Client: The target is a type II toxin-antitoxin system HicA family toxin from Bacteroidota: MGDLGGPVLTKCWESYLVFKKCRFDRQQGTHHHWKCPDCWRTVTFWGNKKEVPRFHIINNLRNLGVSNGEFNKWVKENCK

The starting minibinder is: SKKEILAKILLAKIEIGIEELEYLYELGKEKKLKEIDIEKMNDIFNRLNDIDDELAKGKSPKKYTKEVDKLVDEAYKLGEKIGKLYNQ

Consultant: All structures and outcomes here are computed predictions, plausible but unmeasured.

Client: Binder Tyr25, in helix 1, rests against target Arg54 and Phe55. Which way does Y25L shift affinity?

Consultant: Sharply downward, by prediction, and the variant has no reliable placement on the target. Leucine is hydrophobic too, but probably lacks the reach and flat ring needed to cover those two side chains.

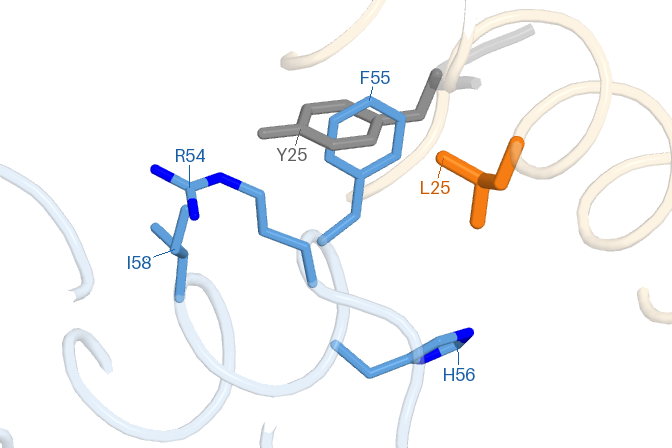
Y25L beside target Arg54, Phe55, His56 and Ile58, with the old side chain gray, the new one orange and target residues blue. The close-ups each come from a single predicted structure, whose polar contacts are dashed; the discussion ignores those that don't recur across predictions.

Client: Binder Ile18, in helix 1, touches target His31. Asp53, in helix 2, forms a salt bridge with target Arg26 and a hydrogen bond with target Thr42. How does predicted affinity change with I18T and D53Q?

Consultant: It holds about steady, so neither is kept. Thr18 hydrogen-bonds to target His31, while Gln53 hydrogen-bonds to target Arg26 and touches Thr42. The same partners stay engaged through different chemistry, which may make the exchange roughly even.

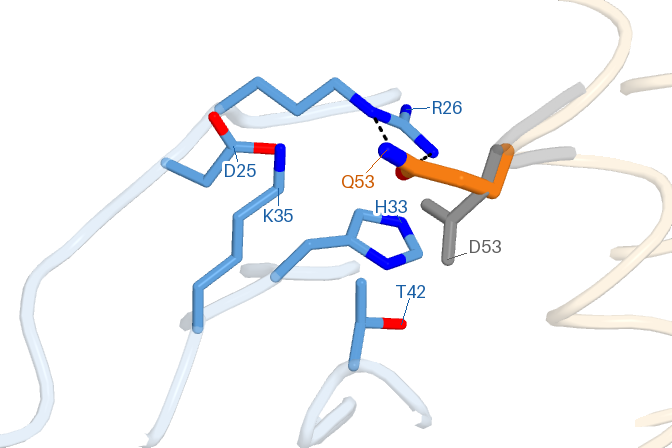
D53Q among target Arg26, His33, Lys35 and Thr42.

Client: Binder Lys29, in helix 1, sits near target Arg54, another positive charge. Asp52, in helix 2, pairs with target Arg26 and touches His33. Are K29V and D52N a help, a hindrance or neither?

Consultant: Neither, really, as modelled, and the starting sequence remains the working design. Val29 only grazes target Arg54, and Asn52 hydrogen-bonds to target Arg26 and Gln28. Binder Asn42 also loses contact with target Phe55. Relief from repulsion might offset the lost salt bridge.

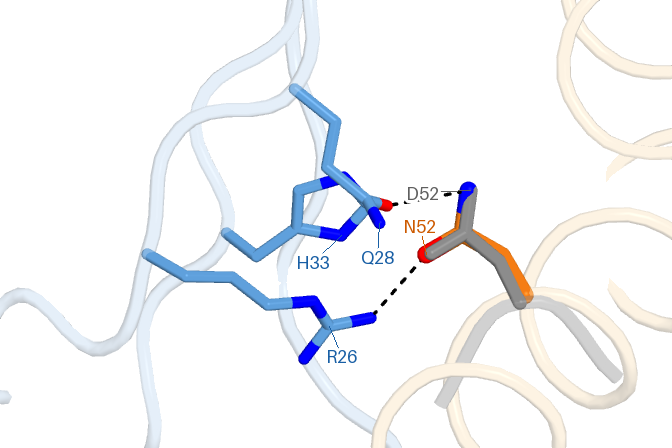
D52N with target Arg26, Gln28 and His33.

Client: Binder Phe45, in helix 2, lies against target Phe55, His56 and Asn59. How would binding shift with F45Q plus Y25E, which replaces the ring beside target Arg54 and Phe55?

Consultant: It is predicted to weaken, leaving the bound arrangement uncertain. Two aromatic neighbors of target Phe55 become polar, which plausibly strips away hydrophobic cover, though their separate effects are unknown.

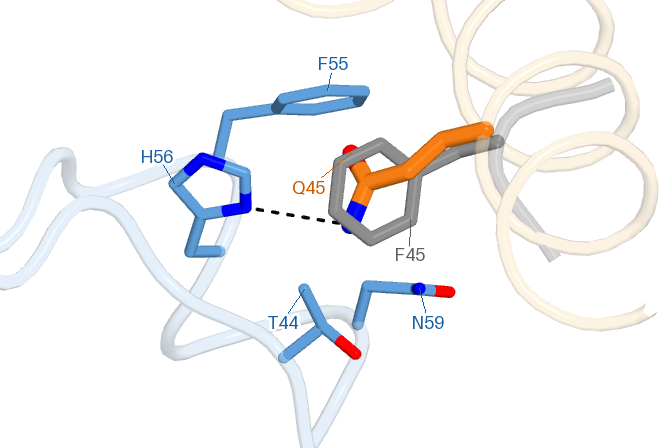
F45Q with target Thr44, Phe55, His56 and Asn59.

Client: Binder Glu15, in helix 1, hydrogen-bonds to target Thr30. Asn46, in helix 2, touches target Arg41 and hydrogen-bonds to target Asn59 and Asn63. Where do E15K and N46F send affinity?

Consultant: Expected affinity drops steeply, and no dependable complex emerges. Phenylalanine cannot make the amide's hydrogen bonds, and lysine brings positive charge toward an arginine-rich surface. Either could be responsible.

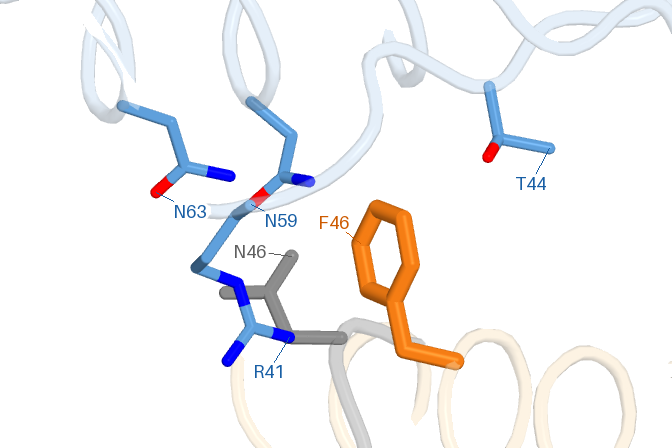
N46F near target Arg41, Thr44, Asn59 and Asn63.

Client: In binder helix 1, Leu11 contacts target Gln28 and Glu22 contacts target Trp46. Describe the change in predicted affinity from L11M and E22F.

Consultant: It falls. The new contacts are too uncertain to explain why. A ring beside tryptophan may look attractive, but target His31 and His56 are also close and may prefer a polar partner.

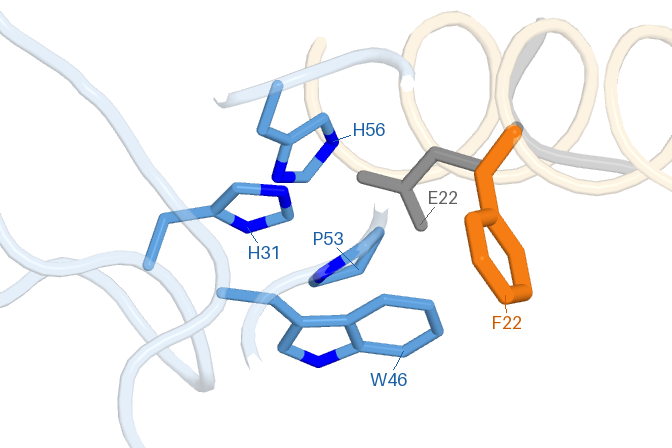
E22F amid target His31, Trp46, Pro53 and His56.

Client: Binder Ala56, in helix 2, touches target Arg26. What is your verdict on A56M combined with E15K, again replacing the partner of target Thr30?

Consultant: A predicted hindrance, with no trustworthy binding geometry. Both variants containing Lys15 fare poorly, consistent with an unwelcome positive charge, but methionine could also crowd the space that alanine occupies.

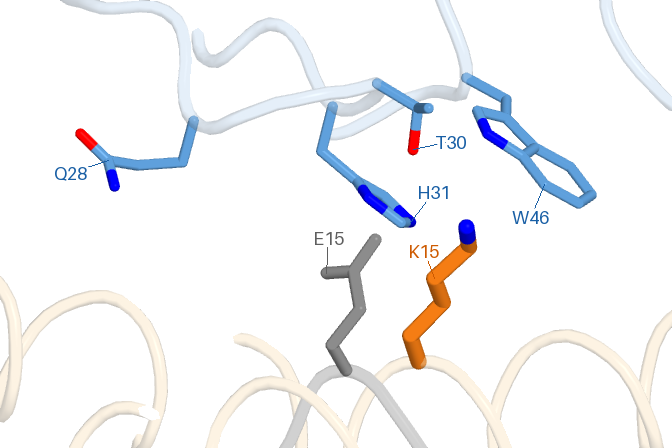
E15K near target Gln28, Thr30, His31 and Trp46.

Client: How would binding shift if the binder took on K29Y alone, replacing the lysine near target Arg54?

Consultant: It is expected to strengthen, and K29Y enters the working design. Tyr29 makes no consistent target contact here, but binder Asp52 now touches target Gln28, and binder Asp53 hydrogen-bonds to target His33. Removing repulsion may contribute. Valine also removes that charge, however, without a gain alongside D52N, so either D52N masks the benefit or tyrosine adds something these contacts don't reveal.

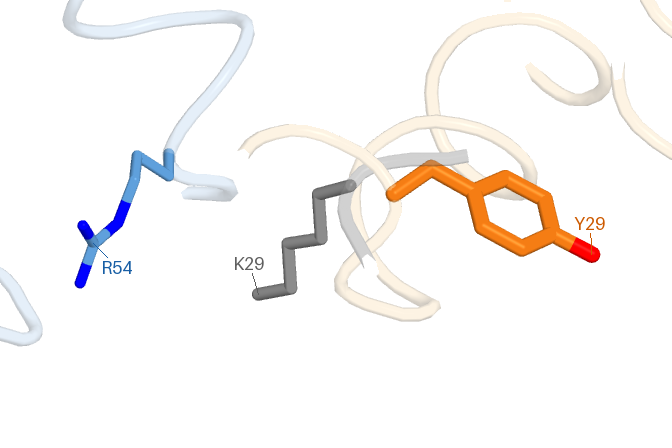
K29Y beside target Arg54.

Client: Binder Leu21, in helix 1, leans on target Phe55. Predict the direction of affinity with L21K.

Consultant: Far downward, with no convincing fit in the prediction. Lysine probably forces a charge into the nonpolar surroundings of that ring, where shedding water is costly.

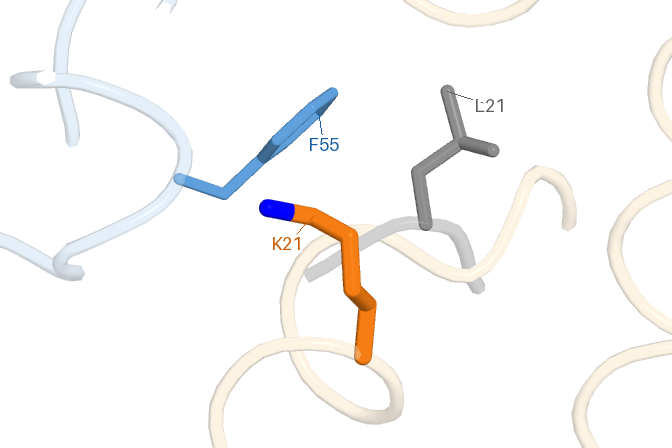
L21K laid onto the earlier design's pose, beside target Phe55.

Client: Binder Asn46 engages target Arg41, Asn59 and Asn63, while binder Asp52 engages target Arg26, Gln28 and His33. What happens to predicted affinity with N46Y and D52S?

Consultant: It falls greatly, and the binder's position is unresolved. Tyrosine may be too bulky for the asparagine's polar niche, and serine cannot preserve the salt bridge to target Arg26.

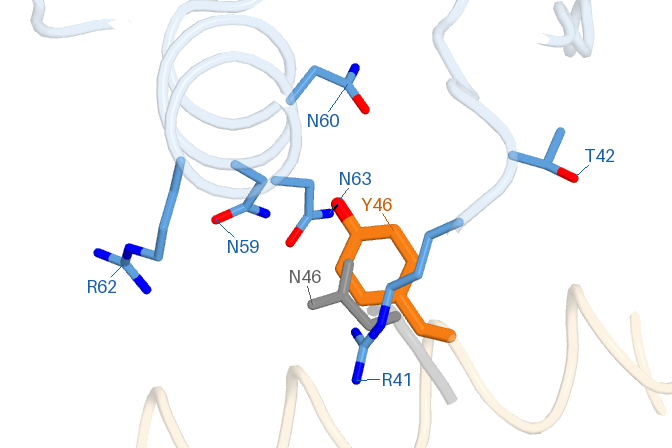
N46Y among target Arg41, Asn59, Arg62 and Asn63.

Client: Binder Asp50, in helix 2, forms a salt bridge with target Arg41. Does D50N help, hinder or do neither?

Consultant: It severely hinders modelled binding, leaving no credible docking arrangement. Asparagine has nearly the same shape as aspartate but is neutral, so this single mutation suggests that the charge itself matters.

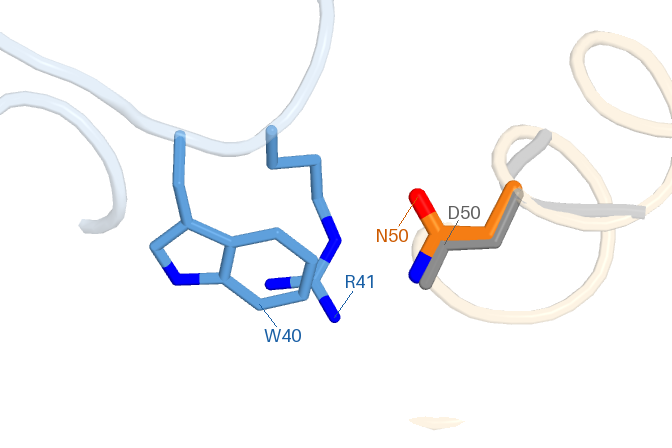
D50N laid onto the earlier design's pose, near target Trp40 and Arg41.

Client: In the working design, Tyr25 touches target Arg54, Phe55 and Ile58. How would binding respond to Y25W?

Consultant: It is predicted to weaken. Trp25 retains only target Phe55. Binder Asn42 also loses contact with target Arg62, and binder Asp53 its hydrogen bond to target His33. Since leucine fares poorly too, the site seems to favor tyrosine's particular shape over mere bulk or hydrophobicity.

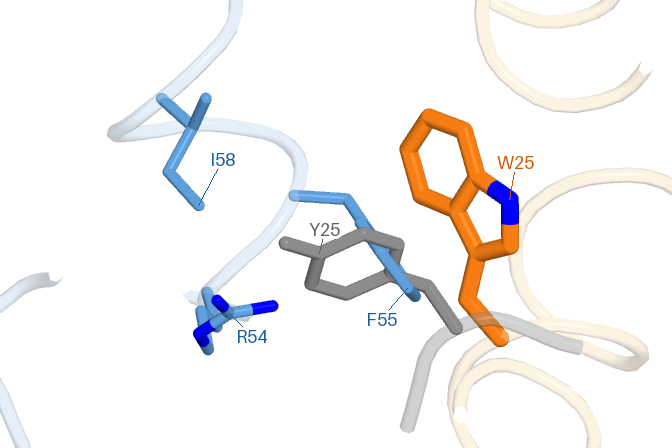
Y25W with target Arg54, Phe55 and Ile58.

Client: Y25V replaces that same tyrosine, and N46Q lengthens the amide bonded to target Asn59 and Asn63. Which way does affinity move?

Consultant: Steeply downward in the prediction, with no new contacts I can trust. Valine probably covers too little of the target, and glutamine's extra carbon could misalign the hydrogen bonds, though losing tyrosine might suffice.

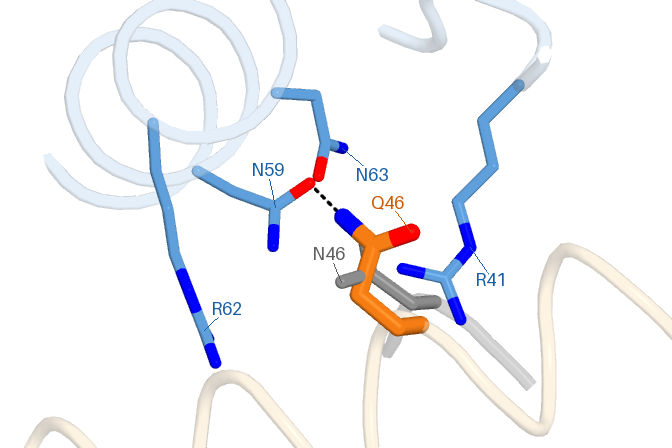
N46Q near target Arg41, Asn59, Arg62 and Asn63.

Client: Binder Asn49, in helix 2, sits against target Thr44. Describe predicted affinity after N49H.

Consultant: It falls. His49 still touches target Thr44, while binder Asp52 loses contact with target Gln28. The larger ring may nudge the helix, but the contacts offer little explanation.

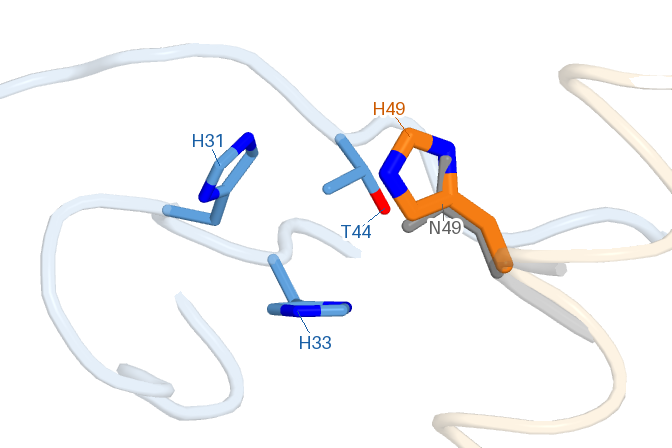
N49H with target His31, His33 and Thr44.

Client: E15D shortens the partner of target Thr30, and F45H changes the ring against target Phe55, His56 and Asn59. Help, hindrance or neither?

Consultant: A major hindrance, as computed. Asp15 loses the hydrogen bond and merely brushes target His31. His45 keeps target Phe55 and hydrogen-bonds to Asn59, but loses His56. Elsewhere, binder Glu35 pairs with target Arg62, binder Asn42 trades its contact with that arginine for a hydrogen bond to target Asn59, and binder Asp52 leaves target Gln28. The new polar links apparently cannot repay the losses.

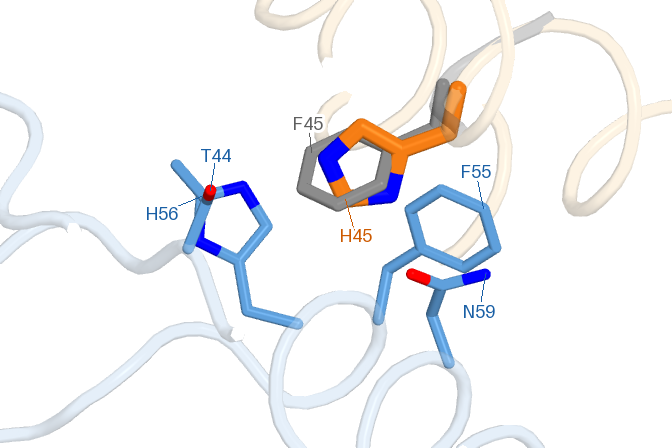
F45H beside target Thr44, Phe55, His56 and Asn59.

Client: Binder Asp50 pairs with target Arg41, while binder Asp52 pairs with target Arg26 and touches Gln28 and His33. How would binding shift with D50W and D52Q?

Consultant: It is predicted to weaken greatly, with no settled placement for the binder. Neither replacement can form a salt bridge. Given the result for D50N, losing the charge at position 50 could be enough, even without tryptophan's bulk.

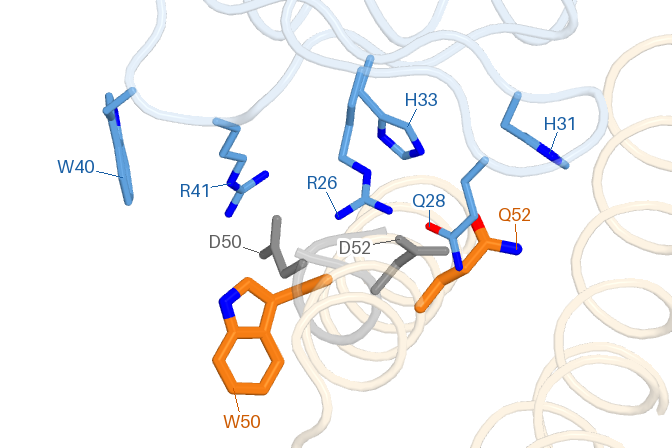
D52Q and D50W near target Arg26, Gln28, His33, Trp40 and Arg41.

Client: Starting again from binder Glu15 at target Thr30 and binder Phe45 at target Phe55, His56 and Asn59, which way do E15Y and F45L move affinity?

Consultant: Upward, by prediction, and both join the working design. Tyr15 lies against target Gln28 and His31 and hydrogen-bonds to His33, while Leu45 preserves the phenylalanine's contacts. Binder Asp43 gains a salt bridge to target Arg62, and binder Asp52 a hydrogen bond to target His33, although target Gln28 loses binder Leu11 and Asp52. Tyrosine's reach and leucine's nonpolar fit may both contribute, but neither is isolated.

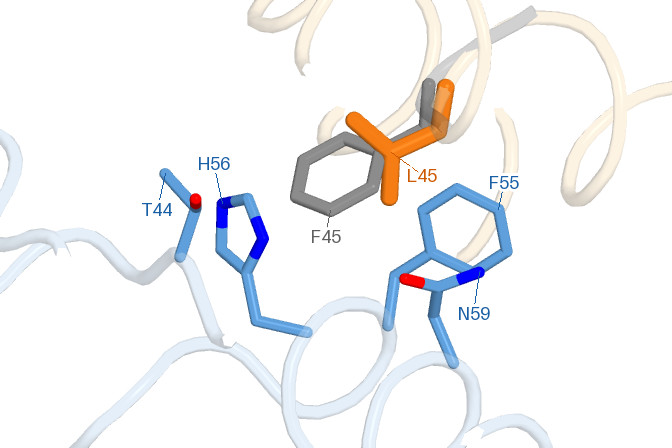
F45L with target Thr44, Phe55, His56 and Asn59.

Client: Binder Asn42, in helix 2, touches target Phe55, Asn59 and Arg62, with a hydrogen bond to Asn59. Binder Leu85, in helix 3, has no lasting target contact. Describe the change in predicted affinity from N42F and L85R.

Consultant: It rises, and both are kept. Phe42 gives up the hydrogen bond but retains those neighbors and adds target Ile58. Arg85 likewise finds no regular partner on the target, and binder Asp43 loses its salt bridge to target Arg62. Broader nonpolar cover of the target helix is a plausible reason, though an indirect effect of Arg85 cannot be excluded.

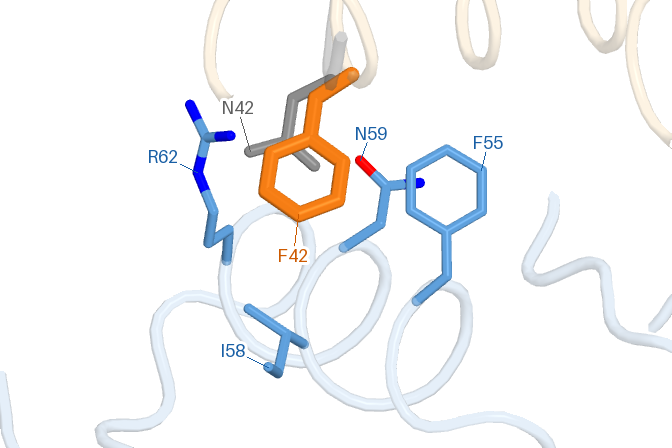
N42F beside target Phe55, Ile58, Asn59 and Arg62.

Client: Which design is best overall?

Consultant: The one carrying E15Y, K29Y, N42F, F45L and L85R. It is predicted to bind far better than the start, with a confidently modelled interface. Its sequence is: SKKEILAKILLAKIYIGIEELEYLYELGYEKKLKEIDIEKMFDILNRLNDIDDELAKGKSPKKYTKEVDKLVDEAYKLGEKIGKRYNQ

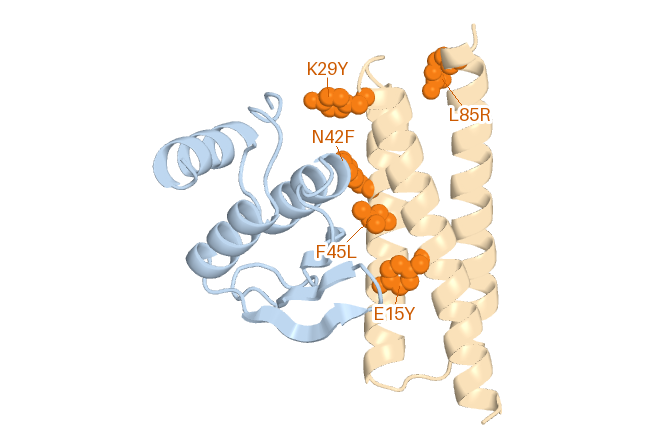
The whole final complex, with the target pale blue, the binder pale orange and side chains that differ from the start as orange spheres.

Client: What does this target want from a binder?

Consultant: The predictions favor nonpolar cover around target Phe55, supplied by binder Leu21, Tyr25, Met41, Phe42 and Leu45. Around that patch they favor acids facing arginines: binder Asp50 at target Arg41 above all, with binder Asp52 and Asp53 at target Arg26 and binder Glu39 at target Arg62.

Compact amides suit binder position 46, which hydrogen-bonds to target Asn59 and Asn63, and position 49, beside target Thr44. Binder Glu22 hydrogen-bonds to target His31 and His56. Tyrosine suits position 15, reaching target His33, and position 29, where in the final model it rests on target Arg54 and hydrogen-bonds to target Asp3.

The predictions argue against putting charged or strongly polar side chains at binder positions 21 and 45, replacing Tyr25, neutralizing Asp50, enlarging Asn46 or Asn49, and using lysine at 15 or 29. The advice for positions 15, 42, 45 and 46 is less certain, because it rests on paired mutations.